The target is the bacterial small ribosomal subunit protein bS16.

Target sequence: MMLAIRLMRMGAKKRPSYRIVVKEKLSKRDGACLENLGFYNPTRNPAELRLDGERAQYWLERGAQPTETVRRLIKVNQKTQAHEATDAAAADETITPASA

Starting nanobody sequence: EVQLVESGGGVVQPGGSLRLSCAASGFDFSYYQMYWYRQAAGIERELIASIDFLGFTKYVKSVKGRFTISRDNSENTMYLQMNSLRAEDTGLYYCAKDKSDIPVRTGSSGPLYLYWGQGTLVTVSS

All structures and binding outcomes here are computed predictions, with no measurements behind them.

Would you expect L114F, in the binder's CDR3, to help it engage the target?

Prediction: Yes, it should help. The starting design cannot be placed reliably on the target, and Phe114 makes no consistent contact, so the contacts do not explain the gain. This candidate becomes the parent, the design on which further changes are made.

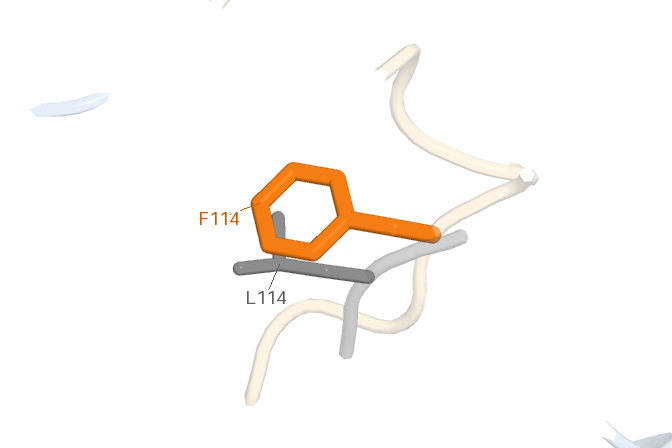
The L114F site, with the old side chain gray and the new one orange; target residues, otherwise blue, are too distant to be drawn. In every panel, a dashed line is a polar contact in that particular model; some don't hold up in repeat predictions, and the text doesn't count them.

Is the Y35H candidate, changed in CDR1, predicted to be worse at binding than the parent?

Prediction: Yes, far worse. Binder Tyr35 hydrogen-bonds to target Asn45, whereas with histidine no dependable binding arrangement emerges. The shorter side chain may be unable to reach where the tyrosine hydroxyl does. Tyr35 stays.

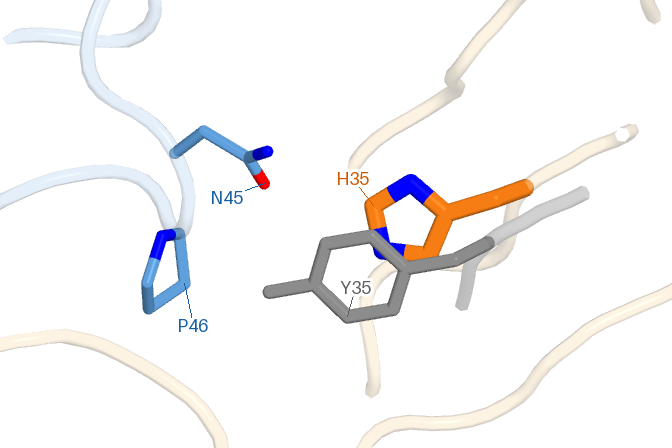
Y35H beside target Asn45 and Pro46.

Relative to the parent, should I102K in CDR3 give a tighter or a looser binder?

Prediction: Tighter. Isoleucine rests against target His83 and Glu84. Lysine keeps those contacts, adds target Thr80 and forms a salt bridge with Asp87, while binder Asp101 gains a backbone hydrogen bond to target His83. A long, positively tipped side chain appears to suit this acidic stretch of helix. The candidate becomes the parent.

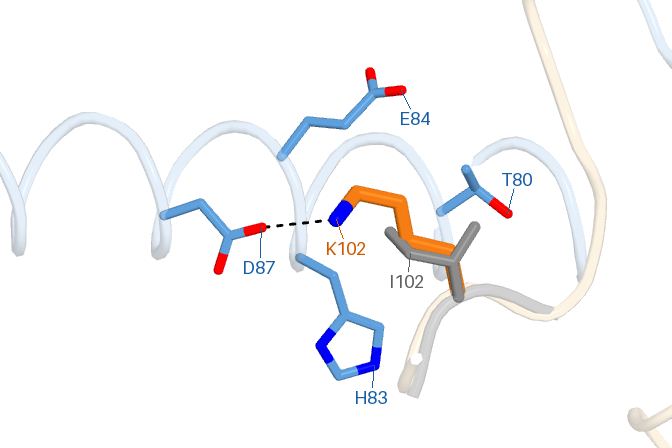
I102K with target Thr80, His83, Glu84 and Asp87.

Does F53I, in CDR2, improve the binder's computed affinity?

Prediction: No, computed affinity drops. Phe53 nestles against target Tyr40, Arg72, Leu73 and Val76. Isoleucine retains only the Val76 contact and the backbone hydrogen bond to Arg72, and binder Leu54 also loses its contact with that arginine. The broad ring probably fills this largely nonpolar patch better than a smaller, branched side chain. Phe53 is kept.

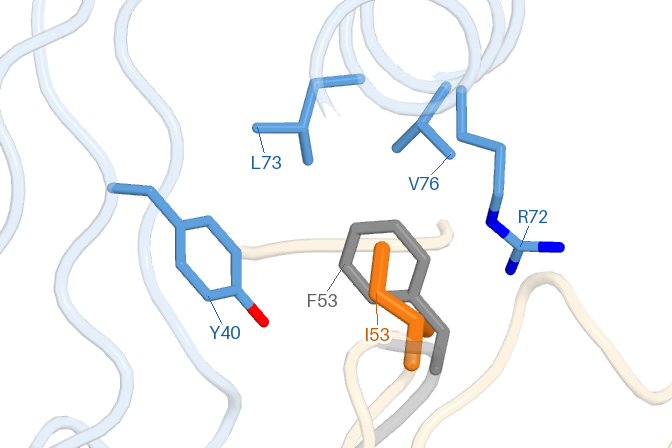
F53I with target Tyr40, Arg72, Leu73 and Val76.

Might the G110R candidate, changed in CDR3, be expected to bind more poorly?

Prediction: No, it should bind better. Glycine has no lasting contact, and arginine only grazes target Pro46, too little to account clearly for the improvement. Arg110 joins Phe114 and Lys102 in the parent.

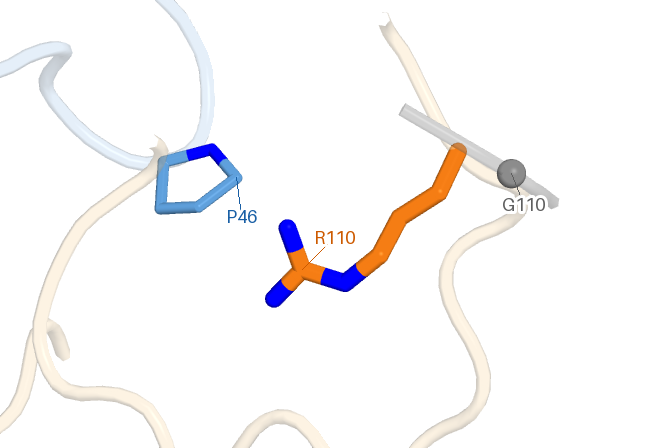
G110R near target Pro46.

Would you expect Q33Y, in CDR1, to help the binder engage?

Prediction: No, it should hinder engagement severely. Gln33 hydrogen-bonds to target Asn45 and the backbone of Ala47 while lying against Pro46. With tyrosine, the binder's placement becomes uncertain. This target loop seems to need the particular reach and hydrogen bonding of glutamine's amide. The change is dropped.

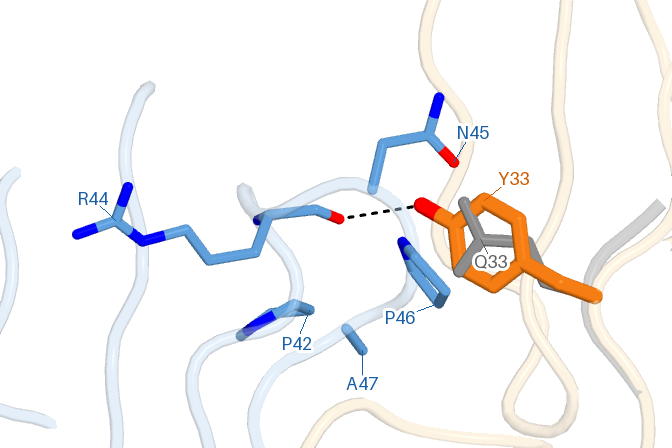
Q33Y with target Pro42, Arg44, Asn45, Pro46 and Ala47.

Is the K58N candidate, changed in CDR2, a worse predicted binder than the parent?

Prediction: No, it is about equivalent. Lys58 hydrogen-bonds to target Asn45 and the backbones of Pro42 and Arg44, and leans on Thr43. Asparagine merely brushes Pro42. The contacts do not explain why so much can be lost at no evident cost. The parent keeps lysine.

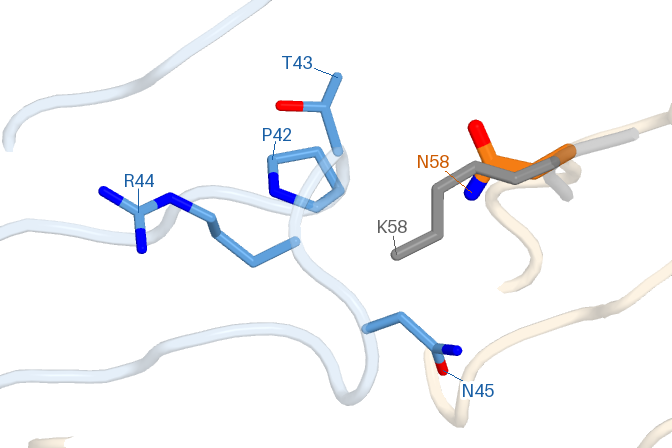
K58N with target Pro42, Thr43, Arg44 and Asn45.

Compared with the parent, should Q33V in CDR1 make binding tighter or looser?

Prediction: Much looser. Valine gives up glutamine's hydrogen bonds and its contact with target Pro46, and only skims Ala47. Binder Phe53 also trades contact with target Arg72 for Tyr40. Since a small side chain fares badly too, the missing amide is a likelier cause than bulk alone. Gln33 remains.

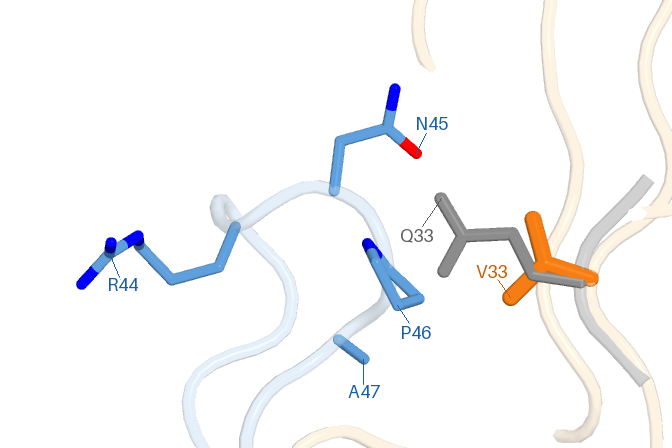
Q33V with target Arg44, Asn45, Pro46 and Ala47.

Can you tell whether D101Y, in CDR3, improves predicted affinity?

Prediction: Affinity is expected to drop. Asp101 sits against target His83 and makes a backbone hydrogen bond to it. Tyrosine touches target Thr80, His83 and Asp87, but the pose shifts and the backbone bond moves to Asp87. Binder Lys102 loses its packing against target Thr80 and His83, while binder Phe53 exchanges target Arg72 for Tyr40 and Ala47. The large ring may win its contacts at its neighbour's expense, and it is not adopted.

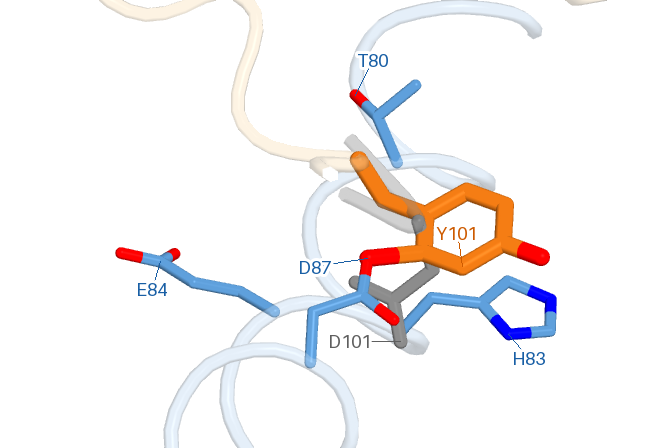
D101Y, with the old binder laid onto the new pose, beside target Thr80, His83, Glu84 and Asp87.

Might S30E, in CDR1, be expected to weaken binding?

Prediction: No, binding should be similar. Serine and glutamate both make a backbone hydrogen bond to target Arg72, and the added negative charge forms no salt bridge. A backbone contact plausibly depends little on the side chain. Ser30 stays.

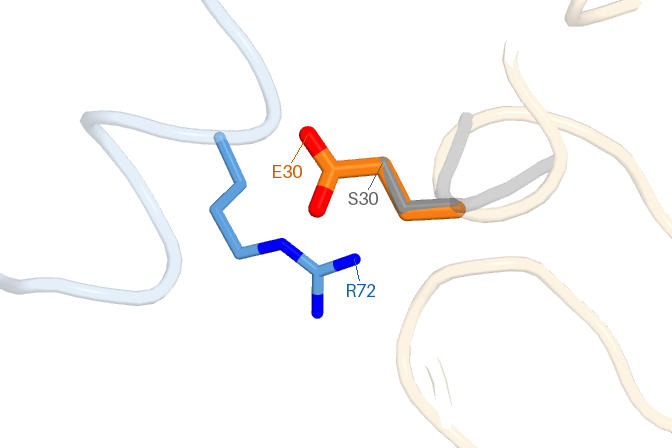
S30E beside target Arg72.

Would you expect Y31F, in CDR1, to aid engagement?

Prediction: No, modelled engagement seems unaffected. Either ring lies against target Lys75, Val76 and Lys79, suggesting that the hydroxyl is dispensable. Binder Tyr32 gains contact with target Lys79, and binder Phe53 swaps target Arg72 for Tyr40, with no evident net effect. The parent retains Tyr31.

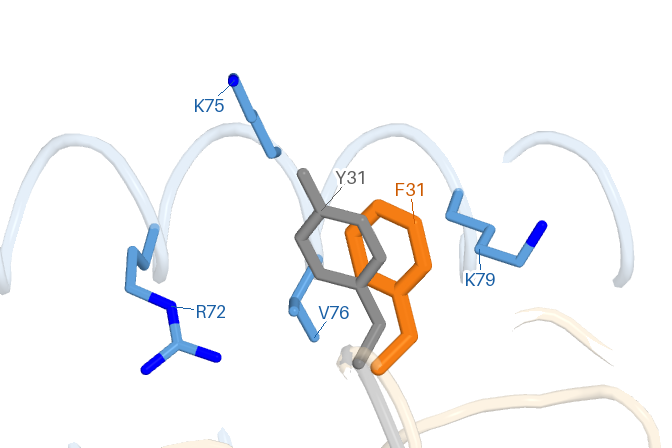
Y31F with target Arg72, Lys75, Val76 and Lys79.

Is the K102S candidate, changed in CDR3, predicted to bind worse than the parent?

Prediction: Yes, it is worse. Lysine runs along target Thr80, His83, Glu84 and Asp87, forming a salt bridge with the last. Serine keeps the Thr80 contact and hydrogen-bonds to Asp87, but binder Asp101 loses its backbone bond to target His83. Length and charge probably both contribute, so Lys102 is kept.

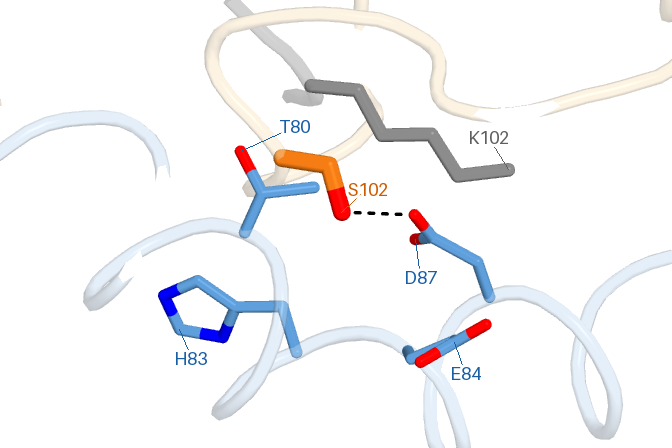
K102S with target Thr80, His83, Glu84 and Asp87.

Should S30D, in CDR1, yield a tighter or a looser binder than the parent?

Prediction: Neither, as computed affinity roughly matches the parent's. Aspartate preserves the backbone hydrogen bond to target Arg72 and adds nothing further. As with glutamate, placing an acid near an arginine does not ensure a salt bridge. The parent is unchanged.

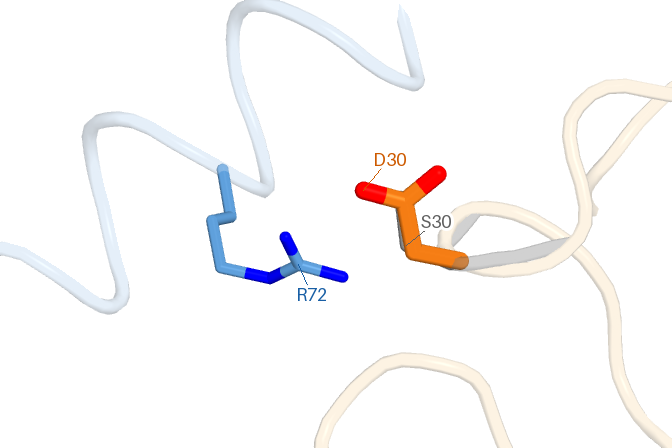
S30D beside target Arg72.

Does T106W, in CDR3, improve the modelled affinity?

Prediction: No, modelled affinity falls. Threonine hydrogen-bonds to target Glu84, whereas tryptophan bonds to the backbone of target Leu49 and rests on Gln81. Binder Phe53 also gains contact with target Tyr40, and binder Lys102 a salt bridge with target Glu84. These gains leave the result hard to explain, though the lost hydroxyl bond or the cost of fitting a large ring may outweigh them. Thr106 stays.

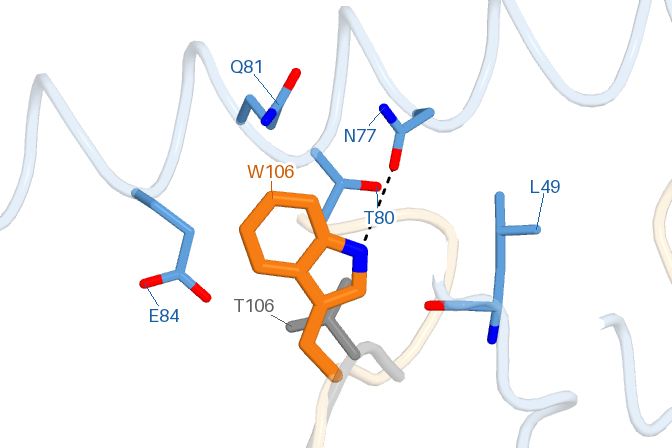
T106W with target Leu49, Asn77, Thr80, Gln81 and Glu84.

Might the Q33F candidate, changed in CDR1, be expected to bind more poorly?

Prediction: Yes, far poorer binding is expected. Phenylalanine meets target Ala47 but cannot reproduce glutamine's hydrogen bonds. Binder Phe53 loses its packing against target Arg72, and binder Lys58 its bond to the backbone of target Arg44. Together with tyrosine and valine, this points to a need for the glutamine amide. The change is discarded.

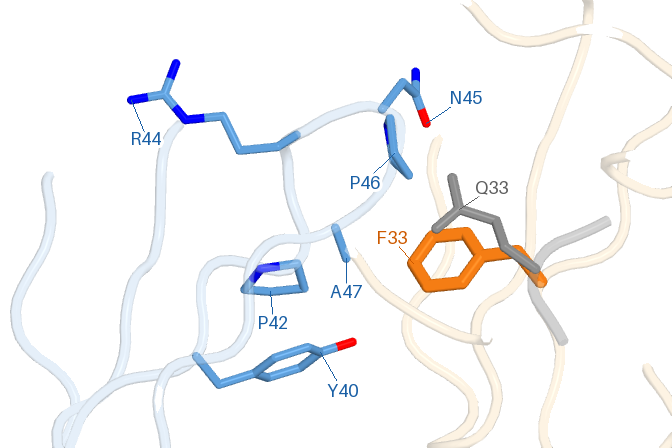
Q33F with target Tyr40, Pro42, Arg44, Asn45, Pro46 and Ala47.

Would you expect D101N, in CDR3, to help the binder engage the target?

Prediction: No, engagement should be about the same. Asparagine keeps both the contact with target His83 and the backbone hydrogen bond to it. Set beside the tyrosine result, this suggests that compact shape matters more here than negative charge. Asp101 remains.

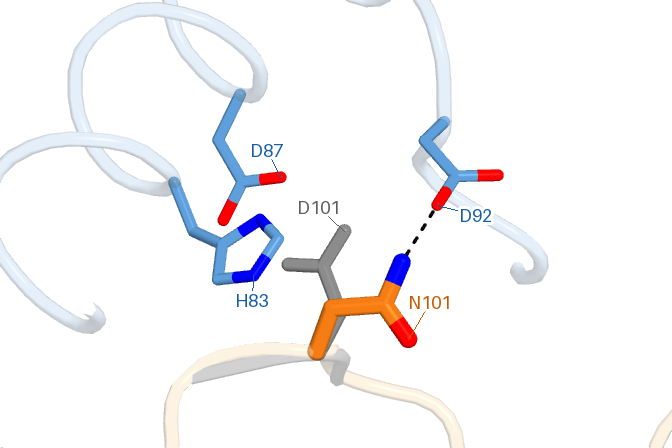
D101N with target His83, Asp87 and Asp92.

The best design overall carries I102K/G110R/L114F. It is predicted to bind far better than the starting nanobody, with moderate confidence in the modelled interface.

Final sequence: EVQLVESGGGVVQPGGSLRLSCAASGFDFSYYQMYWYRQAAGIERELIASIDFLGFTKYVKSVKGRFTISRDNSENTMYLQMNSLRAEDTGLYYCAKDKSDKPVRTGSSRPLYFYWGQGTLVTVSS

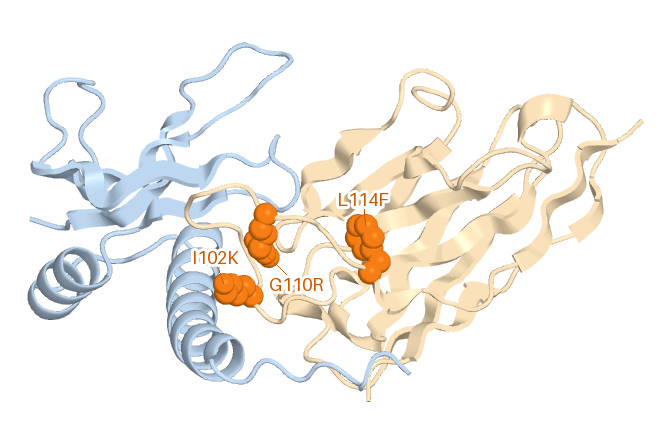
The whole final complex, with the target pale blue, the binder pale orange and the side chains changed by I102K/G110R/L114F as orange spheres.

The predictions favor a binder that meets the target's Pro42 to Ala47 loop with well-placed polar groups, above all binder Gln33 and probably Tyr35. Against the target helix around Arg72 to Lys79, they favor the aromatic ring of binder Phe53 and accept either tyrosine or phenylalanine at position 31. Toward target Glu84 and Asp87, they favor a long, positive side chain at binder position 102, a compact aspartate or asparagine at 101, and the small, polar Thr106.

Binder Arg110 and Phe114 are worth keeping, although their contacts do not reveal why. Binder Asp28, Asp52, Leu54, Phe56, Pro103, Val104, Arg105 and Leu112 also line the interface, but their preferences are untested. Acids at binder position 30 and asparagine at 58 are tolerated without benefit. The predictions argue against histidine at 35, isoleucine at 53, serine at 102, bulky rings at 101 or 106, and trading Gln33 for an aromatic or nonpolar side chain.